Side chain replacements in a minibinder against a DUF370 protein

The target is a DUF370 domain-containing protein from Bacillota: MFLHLGADTVIPLRNVIAIFDLKIAGSAITEKYIKKVKSMNKTIDISDNNAKSFIITDQNVYLSAISSQTLKKRAGHIAVGDEEYGG

The starting design is a 76-residue minibinder: SDEKLLNFMQKLFKEIRKRYPGLIISMPLDPAGLGNVDYLKEMAKELKEELLKNGIKEKDAQAYYNKFIAFVAELQ

Modelled complex:
């Protein structure tokens, strides 16, 4: 089961922990915090400077141009089992 | 600081994810607010509301809210 984050990037759905709807108000303060977060965590920016969502996984963080509502719909449309298979 | 907050959030949400398999938390995030205690308290409220929307019992959603609030208090 995989979640498509945009820009031909797919990740295992079970690695997804949270999806945040990113409010960018066009302020220098917001830009500064995003840059700091990117430097402090293993952040993969696939948004092409149009970040709409902030996806936390067990390994890293993604910045995506796809909204959190759309990503949550994609994840909810994919059937997910109770536990990881093979465990 | 910001690193401690992000680490706490990742651990908390991972704990929730493990207890409720298939649940994906979705909520607003304003990066400019992450240094503001009042905003962090609002995030705790948003988390509780998201959990309730997804059918989690009031008592359990409140417990996660309380963990978040306790962490926010430690940042002060």

The site centers on a target strand running from I17 to L22. The binder lays its own strand, residues 25 to 29, alongside it, pairing backbone to backbone. The binder's first helix covers target I17, A18, F20 and I56, while the loop after its strand reaches target I29, T30 and Y33. Target lysines K23, K36 and K72 lie around the edges.

Nothing here is measured: the structures are models, and every effect on binding is a computed judgment from a structure predictor's rating of the interface. Each design makes its replacements in the binder and is compared with the parent, the best design up to that point.

What happens with L29E and A32E, at the end of the binder's strand and in the following loop? The design scores below the parent. L29 had rested against target F20 and F54, with backbone hydrogen bonds to D21 and K23, and A32 had touched target I29. The variant cannot be placed reliably, so its contacts are unknown. Both glutamates bring charge to nonpolar surfaces, and either could be responsible.

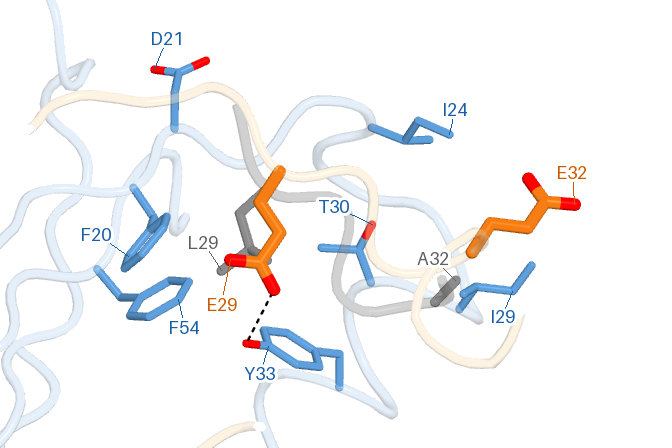
L29E and A32E near target F20, I29 and F54, with old side chains in gray, new ones in orange and target residues in blue. Dashes in these pictures mark polar contacts in a single prediction; the discussion ignores those that don't recur across predictions.

How does L29E fare alone? It is predicted to impair binding, so the replacement at 32 is not needed for a loss. Again the model finds no dependable arrangement. Burying a carboxylate against target F20 and F54 would strip away its water without supplying a partner, a likely reason that leucine is preferred.

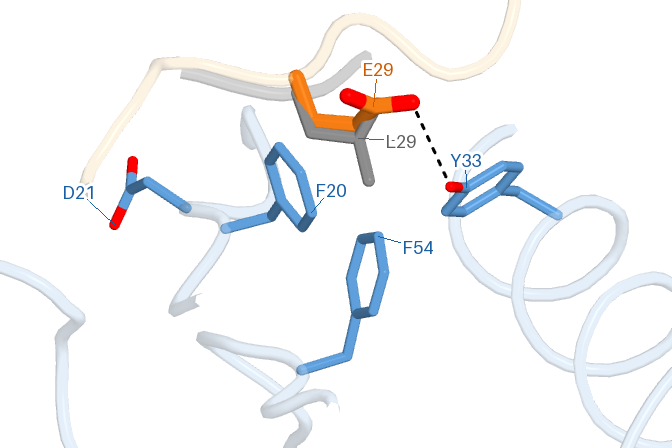
L29E with target F20, D21, Y33 and F54.

What about L29D together with G35L in the loop? This design scores far below the parent, and its position on the target is uncertain. Aspartate plausibly suits the target's phenylalanines no better than glutamate does. Binder G35 had no consistent target contact, but replacing a glycine can strain a loop, so the blame may be shared.

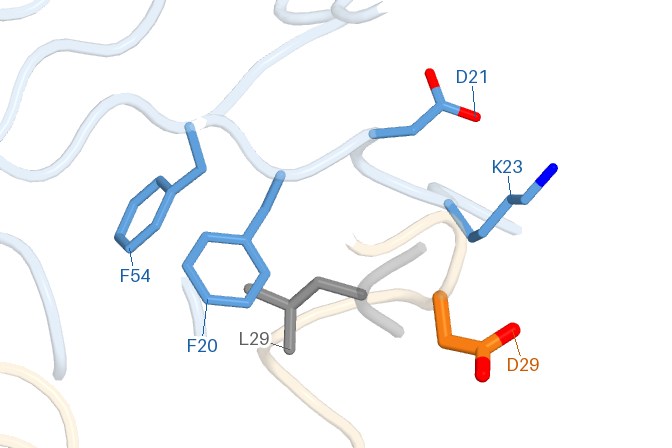
L29D, with the variant overlaid on the parent's pose, beside target F20, D21, K23 and F54.

What follows from L6A in the first helix and P28N in the strand? The pair is predicted to improve binding, and this design becomes the parent. L6 had only grazed target V37 and N41, and A6 makes no lasting contact. N28 lies against target K23 as proline did. Elsewhere, binder R17 gains a salt bridge to target D58 and a hydrogen bond to the N15 backbone. Asparagine may fit a strand more comfortably than rigid proline, though this design cannot separate the two replacements.

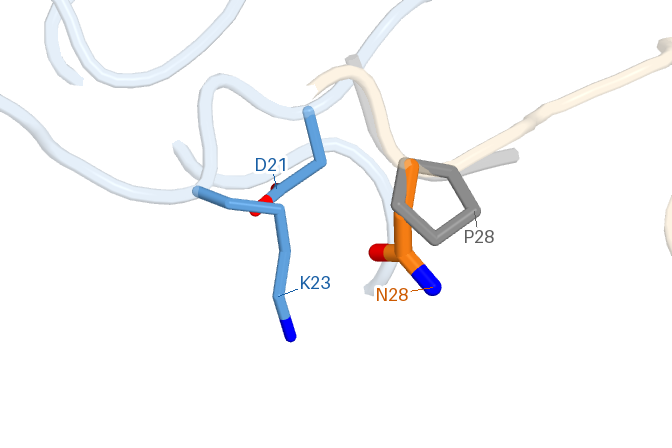
P28N beside target D21 and K23.

How does the new parent respond to D2S near the N terminus and I25G in the strand? It is predicted to bind far worse, with no trustworthy model of the complex. D2 had formed a salt bridge with target K36, and I25 had paired with the backbone of target I19. Serine gives up the charge, and glycine, being flexible, may loosen the strand. Either or both could matter.

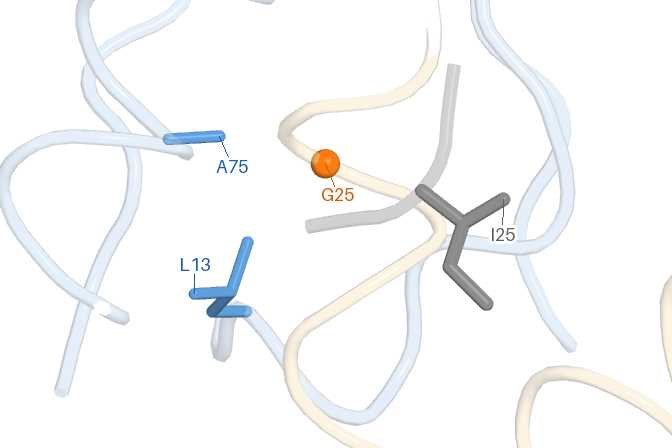
I25G with target L13 and A75.

What does S26Y do in the binder's strand? It is predicted to boost binding and is carried forward. Serine only brushed target I19, S68 and K72, whereas tyrosine packs against I19 and K72. Neighboring binder I25 adds backbone pairing with target I17 and contact with A18, while the salt bridge from binder E50 to target K72 disappears. The ring probably helps by covering the isoleucine and the hydrocarbon part of the lysine.

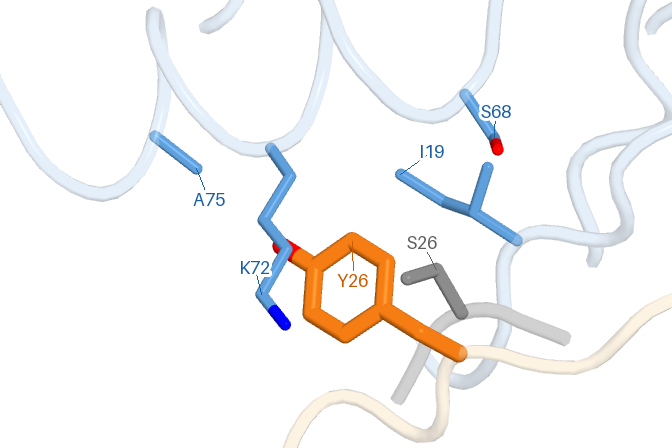
S26Y among target I19, S68, K72 and A75.

Does E3D, at the start of the first helix, make a difference? It scores about level with the parent and is not kept. Glutamate scarcely reached target K36, and aspartate forms a salt bridge with it. Such a pair at the edge of a site probably gains little, because water already satisfies both charges.

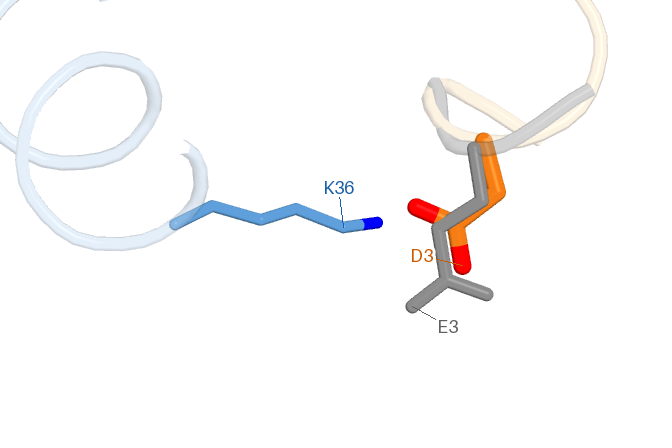
E3D next to target K36.

What comes of D30E and A32V in the loop? Together they are predicted to be harmless, but no improvement, so the parent stays. E30 keeps contact with target K23 and loses it with target I24. V32 touches target A25 as well as I29. Meanwhile, binder N28 loses a hydrogen bond to target K23, and binder L29 loses contact with target Y33. Small gains and losses may cancel.

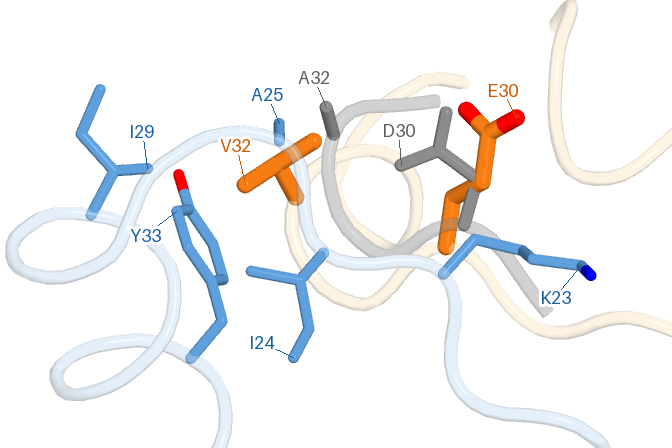
D30E and A32V near target K23, I24, A25 and I29.

How do Q10W in the helix and Y26E in the strand perform? The design is predicted to bind worse. Glutamine was only just in reach of target I56 and V61, while tryptophan spreads over both, along with Q59 and N60. E26 forms a salt bridge with target K72 but no longer covers I19. Losing the tyrosine is a plausible cause, although the bulky tryptophan could also carry a cost despite its wider contact.

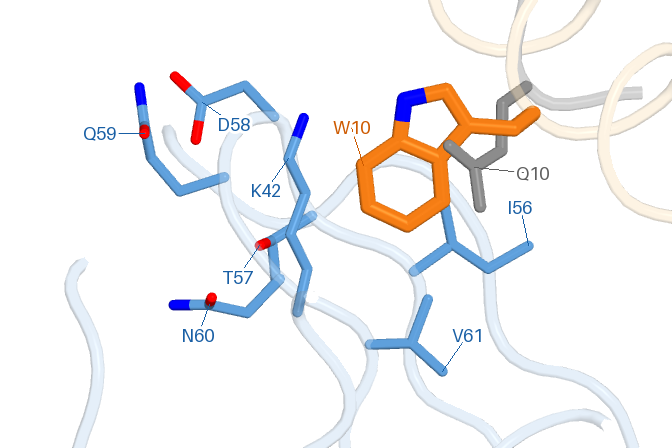
Q10W with target I56, Q59, N60 and V61.

And Q10I by itself? Predicted binding is essentially unchanged, and the parent is retained. Isoleucine settles against target I56, and binder I24 and Y26 pick up contacts with target H77. Extra hydrophobic contact at position 10 seems acceptable but brings no clear reward.

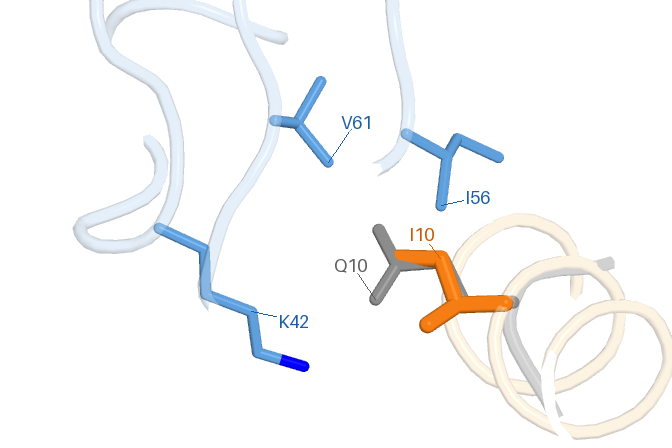
Q10I with target K42, I56 and V61.

What if Y26S and N28P restore the original strand? The reversal is predicted to diminish binding. S26 hydrogen bonds to target S68 and still touches K72, but leaves I19. P28 stays against target K23 without the hydrogen bond that asparagine makes in this parent, and binder I25 loses its pairing with target I17. The result supports Y26 and N28 as a pair, without dividing the credit.

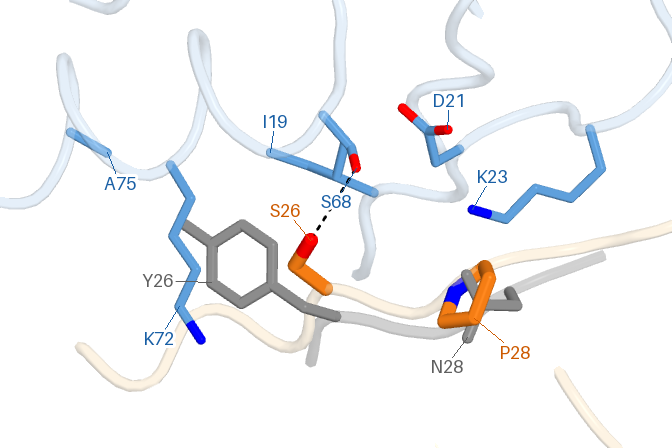
Y26S and N28P with target I19, K23, S68 and K72.

What is the effect of E3D combined with A6L, both in the first helix? The design scores above the parent and takes its place. D3 rests against target K36. Where alanine made no steady contact, L6 now nestles among target M40, K42, F54 and V61, and binder Q10 and K14 gain hydrogen bonds to the backbone of target T57 and D58. Since E3D alone changed little, leucine filling this largely nonpolar patch is the likely source. That also suggests the earlier gain owed more to P28N than to L6A.

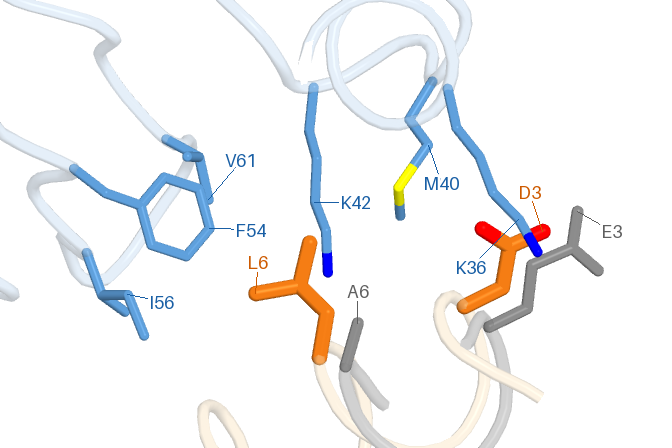
A6L and E3D with target K36, M40, K42, F54 and V61.

How does A32S in the loop compare with this parent? It scores about the same and is not adopted. Serine touches target I29 just as alanine did. This contact is probably exposed enough to accommodate a small hydroxyl group.

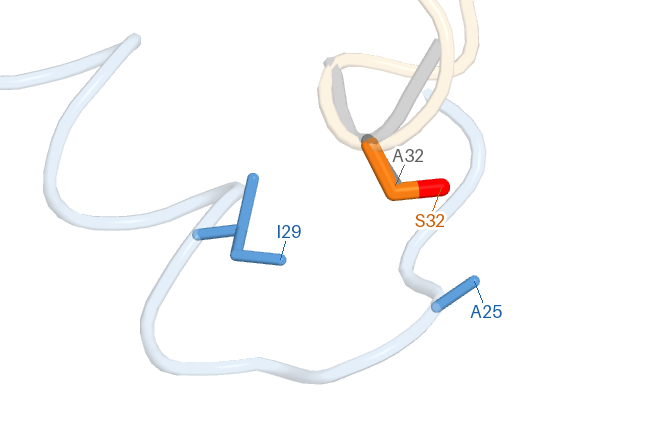
A32S near target A25 and I29.

What about D30N, which removes a charge from the same loop? It is predicted to be neutral, leaving the parent in place. Asparagine keeps the contact with target K23, so the negative charge appears dispensable. Binder Q10 loses hydrogen bonds to target K42 and the T57 backbone without evident cost, which suggests that they contribute little.

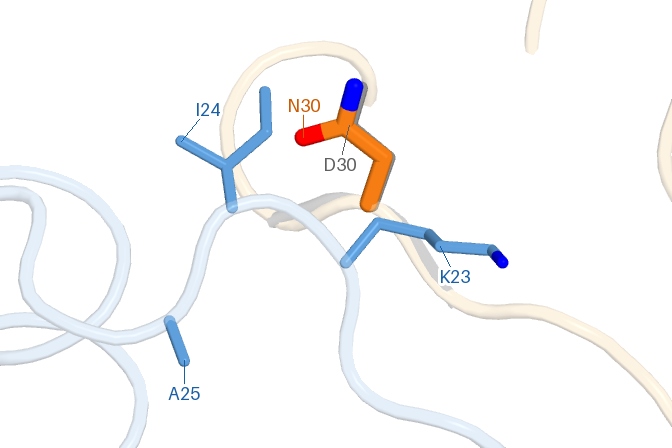
D30N near target K23, I24 and A25.

What do F13N and R17Q do in the first helix? They are predicted to be harmful. F13 had spanned target I17, A18, F20 and I56, and asparagine reaches only I17. Q17 still touches target I17, with its hydrogen bond moving from the backbone of target R14 to that of V16. Uncovering the hydrophobic patch is the likelier cause, though neither replacement is tested alone.

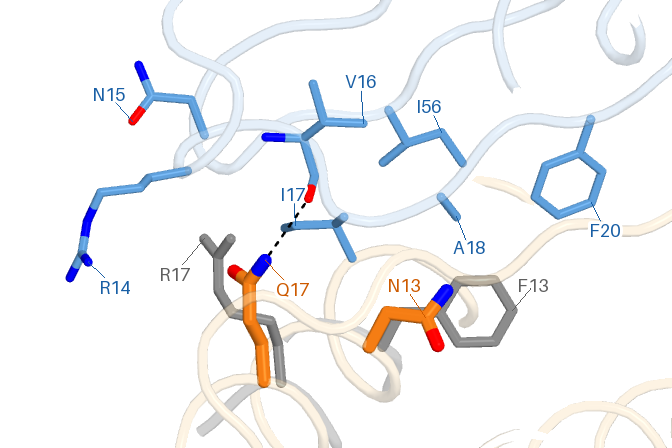
F13N and R17Q with target R14, V16, I17, A18, F20 and I56.

Where do D2K near the N terminus and Y26A in the strand leave the design? It scores far below the parent. D2 had been marginally in touch with target K36, and K2 has no regular contact. A26 retains target K72 but loses I19, and binder Q10 and K14 lose hydrogen bonds to the target. Removing the ring fits the other results at position 26, but placing a positive charge near target K36 may add to the drop.

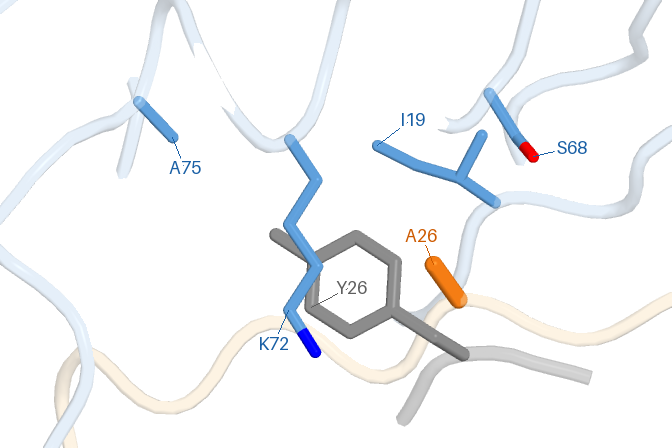
Y26A with target I19, S68, K72 and A75.

What happens when L29E is paired with L34P in the loop? Predicted binding is much worse. In this parent, L29 sits among target F20, L22, Y33 and F54, with backbone hydrogen bonds to D21 and K23. Glutamate loses those bonds and merely skims F20 and D21. P34 gives up leucine's contact with target Y33 and hardly reaches I29, and the loop shifts. L29E was already unfavorable alone, and proline may compound the damage.

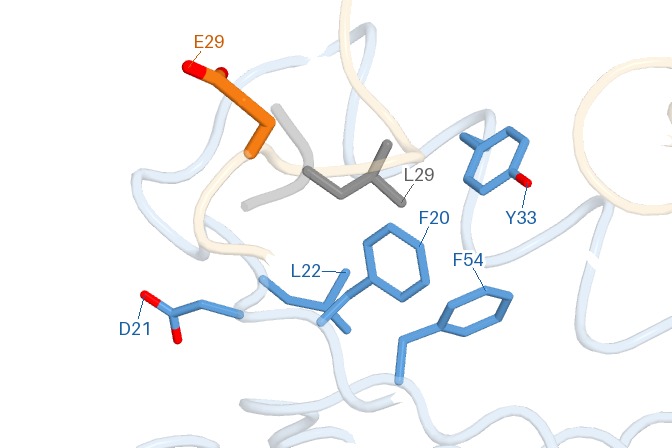
L29E with target F20, D21, L22, Y33 and F54.

How does L34E fare as a single replacement? It is predicted to bind worse than the parent. Leucine lay against target Y33, while glutamate instead forms a salt bridge with target K36. An exposed ion pair apparently does not repay the loss of nonpolar packing on the ring.

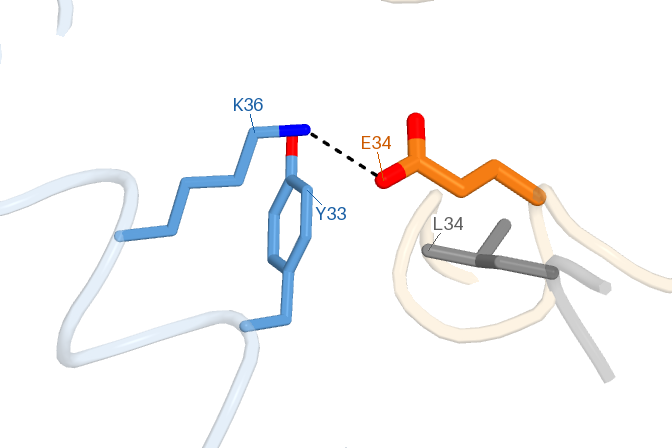
L34E with target Y33 and K36.

What results from D3Y in the helix and M27L in the strand? The design scores below the parent. Y3 trades contact with target K36 for packing on M40 and a hydrogen bond to S39. L27 preserves methionine's contact with target F20 and its backbone pairing with I19 and D21. Binder Q10 loses its hydrogen bonds and F13 loses contact with target I17, but the contacts do not clearly explain the decline or point to one replacement.

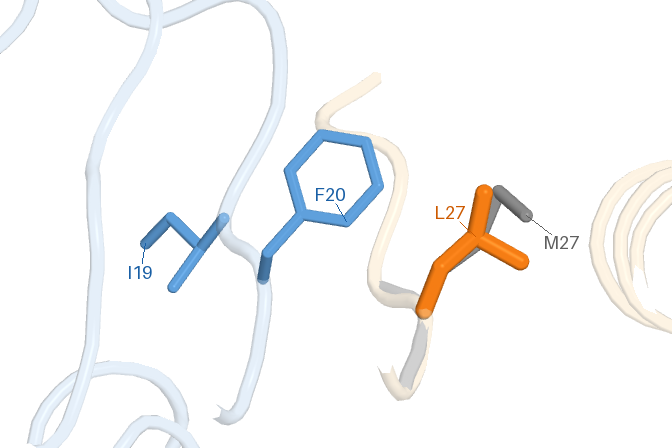
M27L beside target I19 and F20.

The best design overall is the parent produced by E3D and A6L. With its original L6 restored, it differs from the start by E3D, S26Y and P28N. It scores far above the starting design, and its interface is predicted with confidence.

Its sequence is: SDDKLLNFMQKLFKEIRKRYPGLIIYMNLDPAGLGNVDYLKEMAKELKEELLKNGIKEKDAQAYYNKFIAFVAELQ

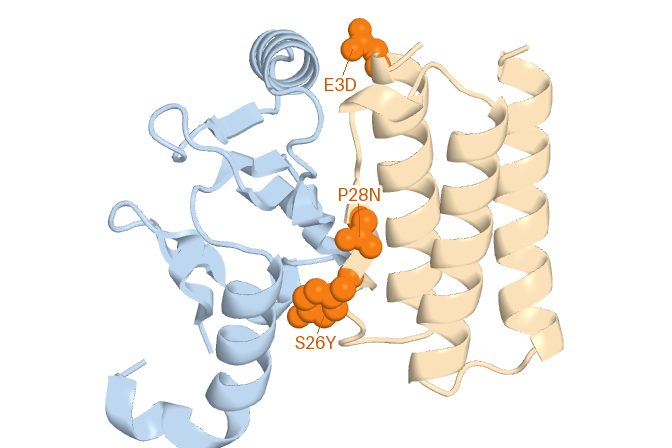
The whole final complex, with the target in pale blue, the binder in pale orange and side chains that differ from the start as orange spheres.

Against this target, the predictions favor a binder strand paired with the backbone of target I17, I19, D21 and K23, flanked by hydrophobic side chains. The best support is for leucine at binder position 29 against target F20 and F54, tyrosine at 26 over target I19 and K72, leucine at 34 on target Y33, and leucine at 6 near target M40, F54 and V61. Evidence from paired replacements also favors phenylalanine at binder position 13, isoleucine at 25 and asparagine at 28. Binder positions 10, 30 and 32 tolerate some variation, and position 3 accepts either acidic residue.

The predictions argue against acidic side chains at binder positions 29 and 34 and against giving up the ring at 26. Glycine at 25, proline at 34 and loss of the aspartate at 2 are suspect, though each appears only alongside another replacement. Throughout, covering the target's nonpolar surface is predicted to be worth more than adding salt bridges to the lysines around it.